Nanobody mutations on the surface of an AraC family regulator

The surface this nanobody covers is a stretch of strands and neighbouring loops, where acidic and basic side chains lie beside hydrophobic and aromatic ones. It belongs to an AraC family transcriptional regulator from Betaproteobacteria, and the sequence may represent just one domain. All structures and outcomes here are computed, and none has been tested at the bench.

Target: MSKLTFDEFRATALARGFDDVLERHWEPLTVLDTHVHPFSLQALVVSGELWLSVGGITRHLRAGDPFELDFEVPHAERYGPEGATYWVARRVSVAAQAGTPPAA

Starting nanobody: QVQLQESGGGLVQAGGSLRLSCAASRSNIDRYDMNWYRQPPGMQRELVATIFTTGSTVYADSVKGRFTISRDRARNTVYLQMNSLKPEDTGVYYCNAYLLGGSPDGDQEYWGQGTQVTVSS

Predicted complex (target, then binder):
């Protein structure tokens, strides 16, 4: 089978109701402490590797591995010695759930 | 660090229009998802509109068809065109920039100070 292309990934994601689709690149050995996003996502690792930690469980993700995070789910990430690239589809929540308030 | 300054708020009659501006400095707006939030009196802040780095846009159901988010790269500015305004649109409008980066500090979020919009009946 031919490999999935970015355009095919994007078309499928948009048809499923995602708002935005892009390719993300991560530098070698990047470490991100626990954080959240103001969007939900579905992603596909296309090169390199990362370790994704959610709720005390860590998954080792490599090329071909999908992953997903719901809106505002706390997670941490660690990237391998060659970094990683993934394709990601994003959906923002437009309900009455606001982001972080401005600092006083 | 990007810095954001909103302008264009004011008092307007129901059915009227306003255009809000969010001028950015110290960084190029093309690097960010740009958002407008609003905080109605006595209520929590809510997302109104987003323009992603890709150019894709999203709107809250309550403003869809009446509000338009856009950006002007030459002026490093994001706009919110607000048409057919209703009293329910009254609130403080905040510009927000969300950096989707790969830095060791992760993604980062920046806020403006807000601009008041008041829609009289």
């Amino acid at each position: 089978m031919s490999k999935l292309t970015f355009d095919e990934f994007r078309a499928t994601a948009l048809a499923r109701g995602f708002d935005d689709v892009l390719e993300r690149h991560w530098e070698p050995l990047t470490v991100l402490d626990t954080h959240v996003h103001p969007f939900s996502l579905q992603a596909l690792v296309v090169s390199g590797e990362l370790w994704l930690s959610v709720g005390g469980i860590t998954r080792h993700l490599r090329a071909g591995d999908p992953f997903e995070l719901d809106f505002e789910v706390p997670h941490a990430e660690r990237y391998g010695p060659e970094g990683a690239t993934y394709w990601v589809a994003r959906r923002v929540s437009v309900a009455a759930q606001a982001g972080t308030p401005p600092a006083a | 660090q990007v810095q954001l300054q909103e302008s264009g708020g004011g008092l307007v009659q129901a059915g009227g229009s306003l255009r809000l501006s969010c001028a950015a400095s110290r960084s190029n707006i093309d690097r960010y998802d740009m958002n407008w939030y609003r905080q109605p009196p006595g209520m929590q802040r809510e997302l109104v509109a987003t323009i992603f780095t890709t150019g894709s846009t999203v709107y809250a159901d309550s403003v869809k068809g009446r509000f338009t988010i856009s950006r002007d790269r030459a002026r490093n500015t994001v706009y919110l065109q607000m048409n057919s305004l209703k009293p329910e649109d009254t609130g403080v409008y905040y510009c927000n920039a969300y950096l989707l980066g790969g830095s060791p500090d992760g993604d980062q979020e920046y806020w403006g100070q807000g601009t008041q919009v008041t829609v009289s009946s």

Residues are numbered sequentially along each chain, without an antibody numbering scheme. At the start, the binder's CDR1 reaches target Arg90, CDR2 covers target Asp19, Asp20 and Val92, and CDR3 lies against target Arg24, His37, Pro38 and Phe39. The framework touches the target's C-terminal tail. Each mutant is made from the running best and compared with it.

1. D105I, in CDR3, is predicted to be harmful. The binder's Asp105 has no stable partner, and isoleucine only grazes target Asp33. Elsewhere, framework Tyr37 and Arg45 lose their packing on target Ala98, as does Tyr94 on target Pro102. The local contacts do not explain those losses, and the starting design stays.

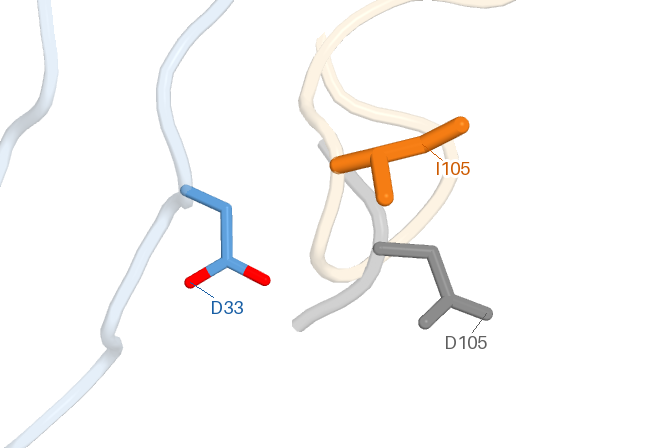
D105I near target Asp33, with the old side chain in gray, the new one in orange and target residues in blue. The close-ups each come from a single predicted structure, whose polar contacts are dashed; the discussion ignores those that don't recur across predictions.

2. D33P with Y98G ranks far lower. The binder's Asp33, in CDR1, forms a salt bridge with target Arg90, while its Tyr98, in CDR3, rests against target His37, Pro38 and Phe39. The mutant gives up both the charge and the aromatic ring, and the model cannot place it reliably. Either loss could be responsible.

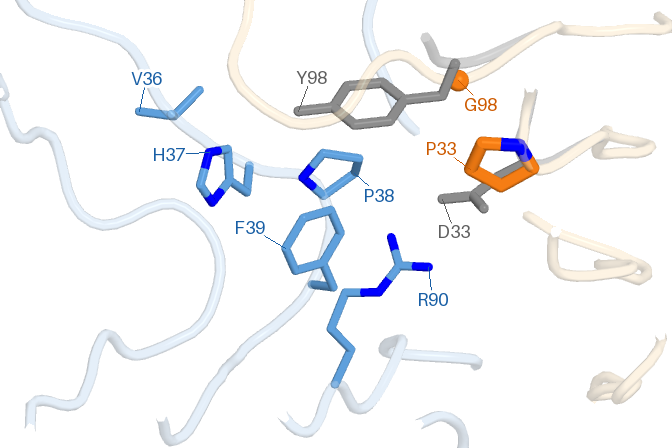
D33P and Y98G laid onto the earlier pose, with target Val36, His37, Pro38, Phe39 and Arg90.

3. With D33E and T54Q, the modelled interface deteriorates sharply. In CDR2, Thr54 packs against target Asp20 and hydrogen-bonds to it. Glutamine can still donate a hydrogen bond and glutamate keeps the charge of Asp33, but both are longer than the residues they replace. No trustworthy binding arrangement emerges.

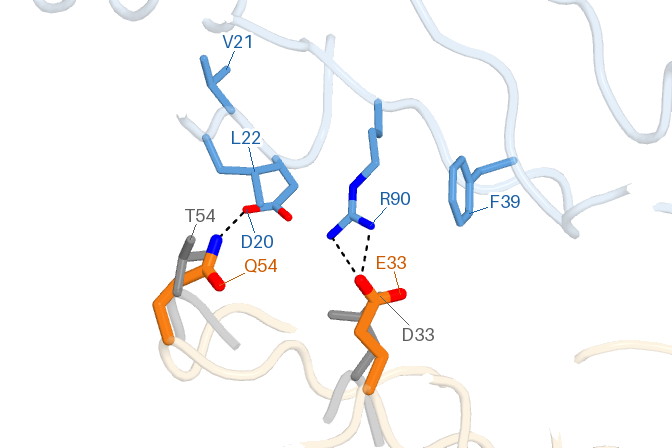
D33E and T54Q with target Asp20, Val21, Leu22, Phe39 and Arg90.

4. D33E alone is a much poorer predicted binder. Again the model finds no dependable placement, so this mutation is enough to do such damage without T54Q. Glutamate adds only a methylene group, which suggests that the salt bridge to target Arg90 depends on reach as well as charge.

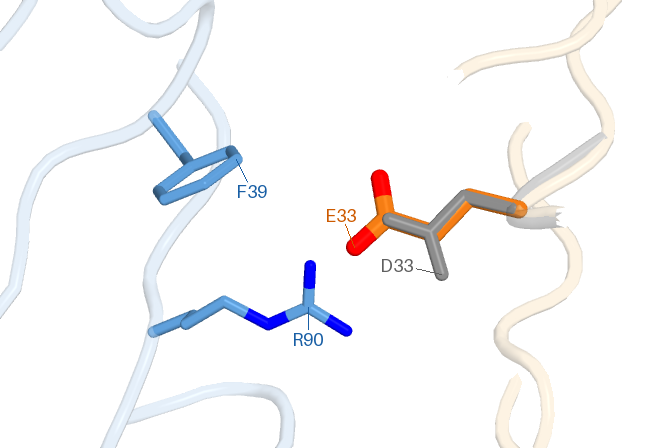
D33E laid onto the earlier pose, with target Phe39 and Arg90.

5. G102T, in CDR3, is predicted to be helpful and becomes the running best. Glycine brushes target Arg24 and Trp26, and threonine only brushes Trp26. The gain appears next door, where the binder's Ser103 now packs on target Glu27 and hydrogen-bonds to its backbone and to target Thr30. Threonine may restrict the loop to a shape that presents this serine well. Meanwhile, binder Ser56 loses its hydrogen bond to target Asp20, and binder Leu100 leaves target Phe39.

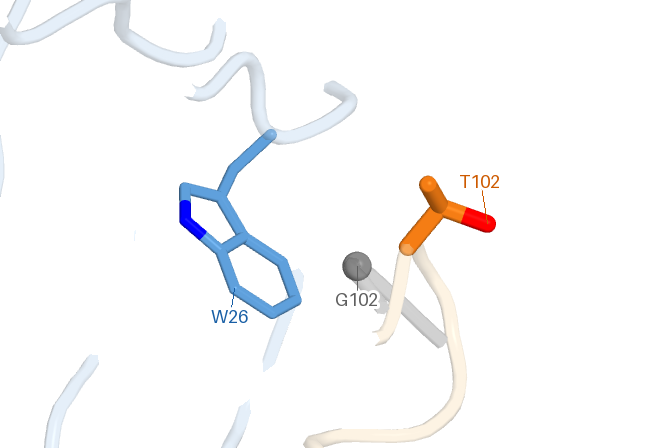
G102T beside target Trp26.

6. P104R makes the modelled interaction stronger and is carried forward. This CDR3 proline only skims target Thr30, Val31 and Leu32, whereas arginine forms a salt bridge with target Glu27. A long, positive side chain within reach of a carboxylate is the likely benefit. The Ser56 and Leu100 contacts lost in the previous mutant return, although binder Asp107 gives up its salt bridge to target Arg24.

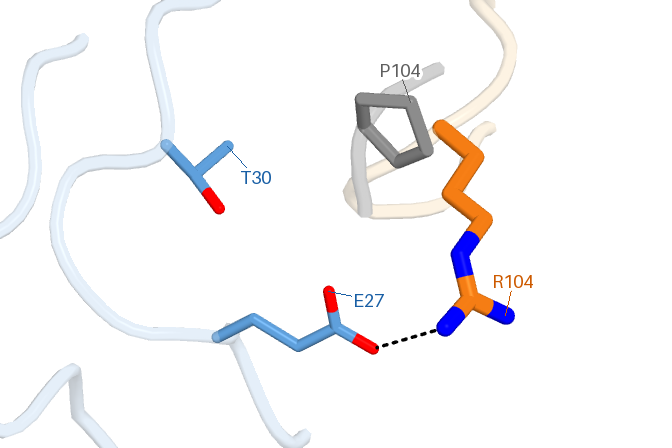
P104R with target Glu27 and Thr30.

7. G101Y ranks far lower. The backbone of Gly101, in CDR3, hydrogen-bonds to target Arg24, but tyrosine makes only glancing contact with Arg24 and His25. The binder shifts, losing the hydrogen bonds from Tyr98 to target His37 and from Ser103 to target Glu27 and Thr30. The loop probably needs glycine's small size or backbone freedom here.

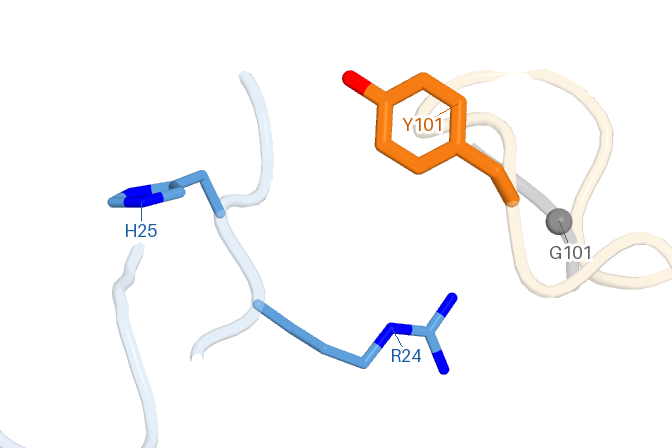
G101Y with target Arg24 and His25.

8. S103G is predicted to be harmless, ranking about level, so the running best keeps serine. Serine's packing on target Glu27 and Thr30 disappears, but the glycine backbone hydrogen-bonds to Thr30 and to the backbone of target His25 and Glu27. As the binder shifts, its Thr102 also bonds to the His25 backbone, its Leu100 reaches target Leu22 and its Asp107 regains target Arg24. Hydrogen bonds to target Asp20 and His37 are lost, and the exchange seems to balance.

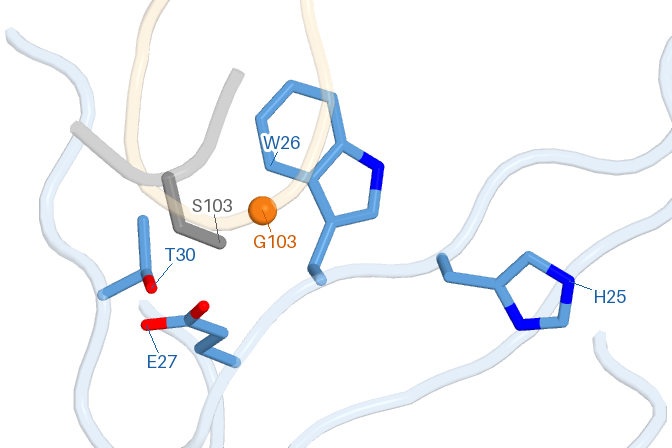
S103G with target His25, Trp26, Glu27 and Thr30.

9. D33E with T50S is a poorer predicted binder. At position 50 in CDR2, threonine and serine alike make only slight contact with target Val92. Binder Glu33 does form the salt bridge to target Arg90, but also brings its negative charge close to target Asp20. The binder moves, pulling its Phe52 off Arg90 and its Thr54 off Asp20. Repulsion from the longer acid is a plausible cause. The drop is milder than for D33E alone, but CDR3 has changed since then, so T50S cannot be credited.

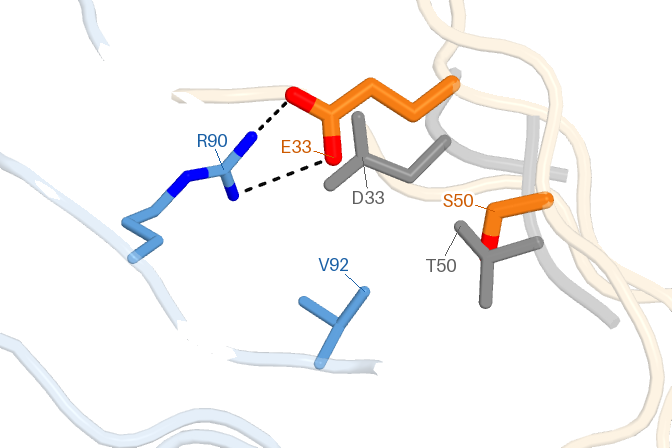
D33E and T50S with target Arg90 and Val92.

10. L100I with S103P is predicted to be very harmful. In CDR3, isoleucine keeps leucine's packing on target Arg24 and Phe39 and also touches Arg90. Proline lies against target Trp26, Glu27 and Thr30, but has neither a hydroxyl nor a backbone NH, and serine's hydrogen bonds vanish. Binder Arg104 loses its salt bridge, and binder Tyr98 and Asp107 stop bonding to target His37. Either mutation could have distorted the loop.

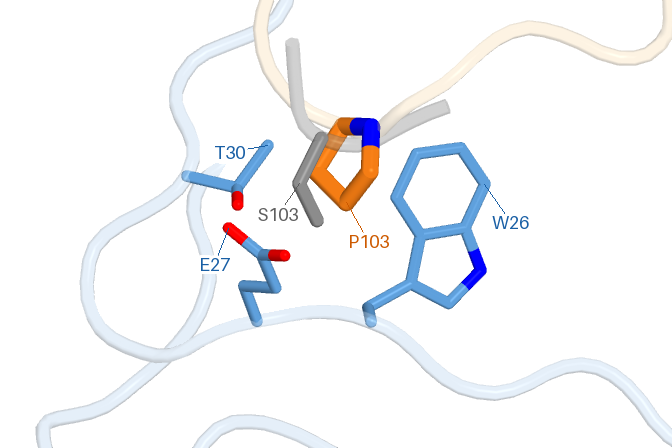
S103P with target Trp26, Glu27 and Thr30.

11. With D105I and G106P, the modelled interface improves, and both join the running best. Neither CDR3 position holds a lasting target contact before or after, but binder Arg104 now packs against target Glu27 in addition to its salt bridge. Proline may stiffen the loop, and removing an acid may suit the approach to Glu27. D105I alone ranked lower in the starting design, so its effect may depend on its neighbours, and the gain can be assigned only to the pair.

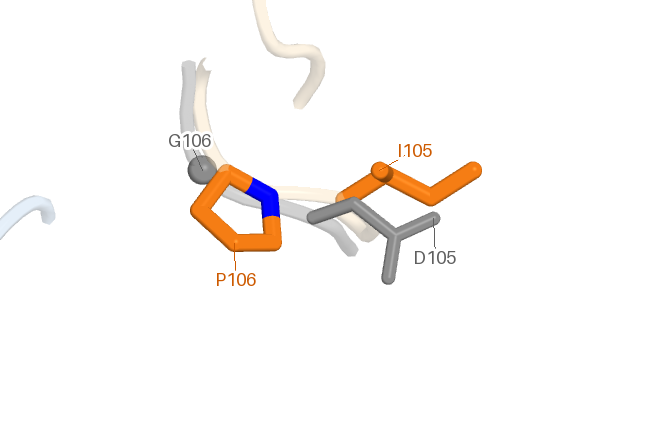
D105I and G106P, with no target residue close enough to be drawn.

12. G101V with S103K makes the modelled interaction much weaker. Valine keeps the backbone hydrogen bond to target Arg24, and lysine replaces serine's hydrogen bonds with a salt bridge to target Glu27. However, the binder shifts, its Arg104 loses Glu27 altogether, and its Tyr98 touches target His37 without hydrogen-bonding to it. The new salt bridge thus only replaces an existing one, while branched valine may strain the loop.

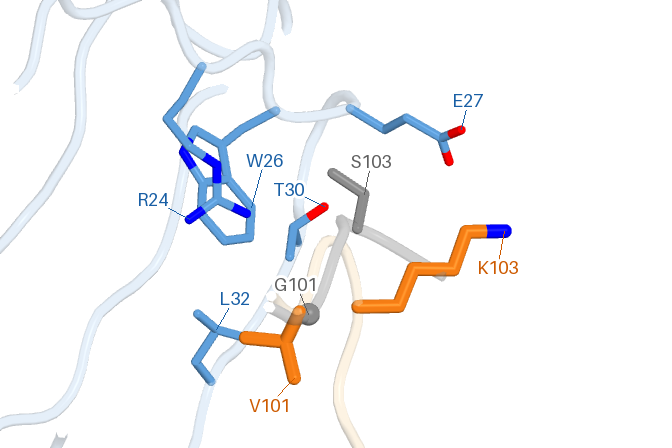
G101V and S103K with target Arg24, Trp26, Glu27, Thr30 and Leu32.

13. Y98E with L100A ranks far lower. Binder Tyr98 hydrogen-bonds to target His37 and rests on Pro38 and Phe39, while binder Leu100 lies against target Arg24, Phe39 and Arg90. With an acid and a methyl group in their place, the model finds no convincing complex. Lost nonpolar cover around Phe39 is a likely reason, though the mutations cannot be weighed separately.

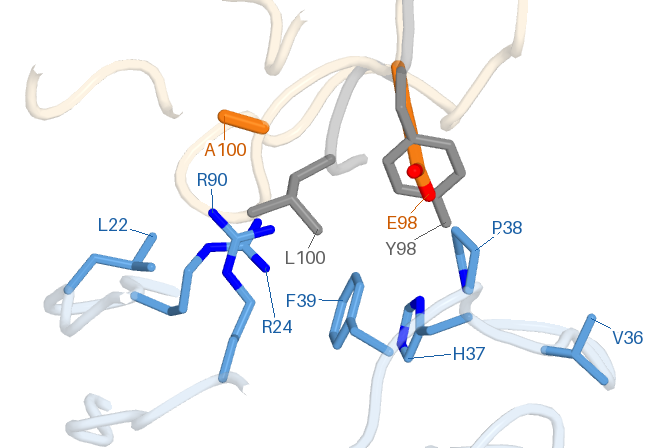
Y98E and L100A laid onto the earlier pose, with target Leu22, Arg24, Val36, His37, Pro38, Phe39 and Arg90.

14. F52K, in CDR2, is predicted to be harmful. The phenylalanine ring spans target Asp19, Asp20, Arg90 and Val92. Lysine still lies against the aspartates, but forms no salt bridge, loses the packing on Arg90 and Val92, and puts a positive charge near Arg90. Its CDR2 neighbours find new contacts with target Asp19, Leu22 and Val92, while binder Ser56 loses Asp20 and binder Leu100 loses Arg90. This patch of mixed charge seems better served by a neutral ring.

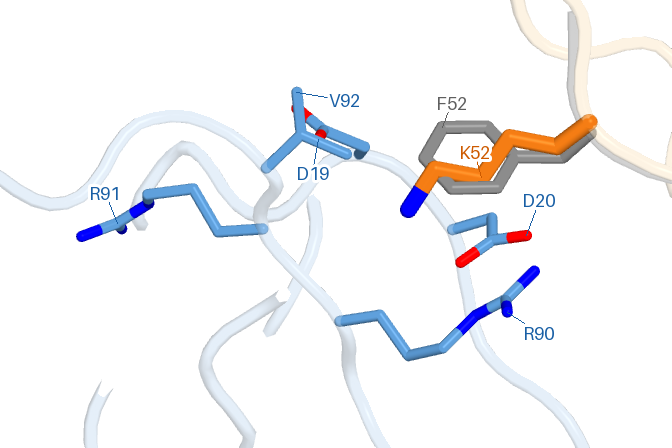
F52K with target Asp19, Asp20, Arg90, Arg91 and Val92.

15. D33W is a far poorer predicted binder. A bulky, neutral indole cannot replace the salt bridge to target Arg90, and the model fails to settle on a placement. As with proline and glutamate, the result suggests that this position needs a side chain that is both short and acidic.

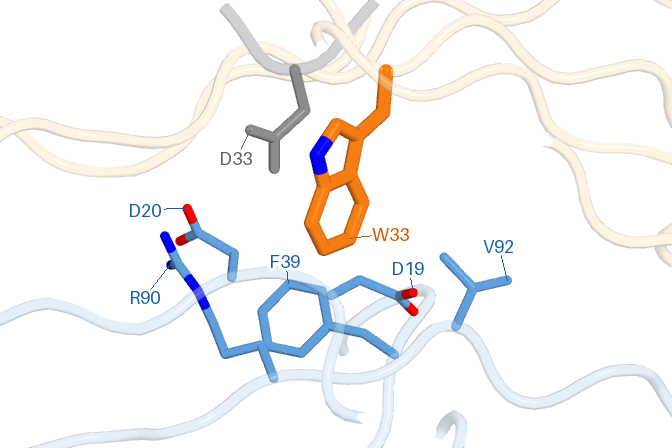
D33W laid onto the earlier pose, with target Asp19, Asp20, Phe39, Arg90 and Val92.

16. With S103K alone, the modelled interface deteriorates. Lysine packs on target Glu27 without forming a salt bridge, and its backbone bonds to target His25, Glu27 and Thr30. The binder shifts much as it does for S103G, gaining contacts at target Leu22 and Arg24 while Ser56 and Tyr98 lose their hydrogen bonds. The contacts do not clearly explain why lysine fares worse than glycine. The larger drop in mutant 12 indicates that G101V adds harm of its own.

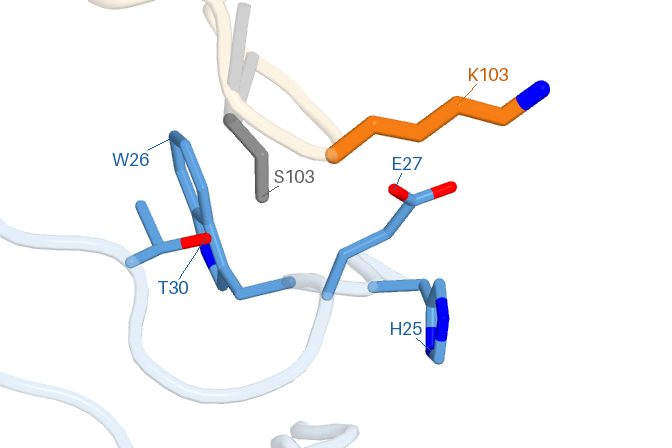
S103K with target His25, Trp26, Glu27 and Thr30.

17. S56R, in CDR2, is predicted to be harmless, with no clear gain, and serine stays. Arginine trades the hydrogen bond to target Asp20 for packing on target Leu14 and Asp19 and a hydrogen bond to the Asp19 backbone. It also approaches the like charge of target Arg10, which may cancel the benefit.

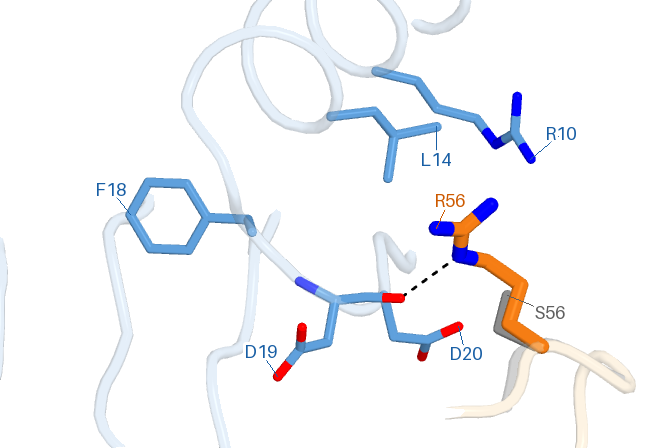
S56R with target Arg10, Leu14, Phe18, Asp19 and Asp20.

The best design overall is mutant 11, carrying G102T, P104R, D105I and G106P, all in CDR3. It ranks far higher than the start, and its interface is predicted with confidence, although the framework's contacts with the target's tail are gone.

Final nanobody: QVQLQESGGGLVQAGGSLRLSCAASRSNIDRYDMNWYRQPPGMQRELVATIFTTGSTVYADSVKGRFTISRDRARNTVYLQMNSLKPEDTGVYYCNAYLLGTSRIPDQEYWGQGTQVTVSS

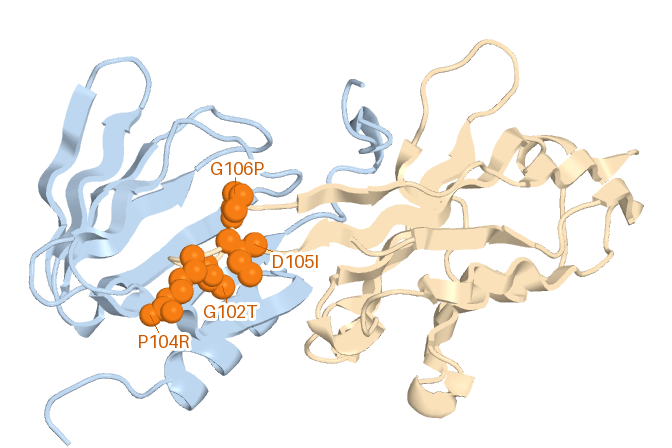
The final complex, with the target in pale blue, the binder in pale orange and the side chains that differ from the start as orange spheres.

For this target, the predictions favor a short acid at binder position 33 facing target Arg90, and a neutral aromatic ring at 52 across target Asp19, Asp20, Arg90 and Val92. Binder Thr54 and Ser56 supply hydroxyls to target Asp20, though 56 also tolerates arginine. In CDR3, the predictions favor keeping Tyr98 and Leu100 over the target's His37, Pro38 and Phe39 patch, although both were changed only alongside other mutations. They also favor glycine at 101 beside target Arg24, a small residue at 103 near target Thr30, and arginine at 104 to pair with target Glu27. Thr102 and the Ile105 and Pro106 pair appear to help by shaping the loop. The changes to avoid are a longer or neutral residue at 33, a positive charge beside target Arg90, bulk at 101 and lysine at 103.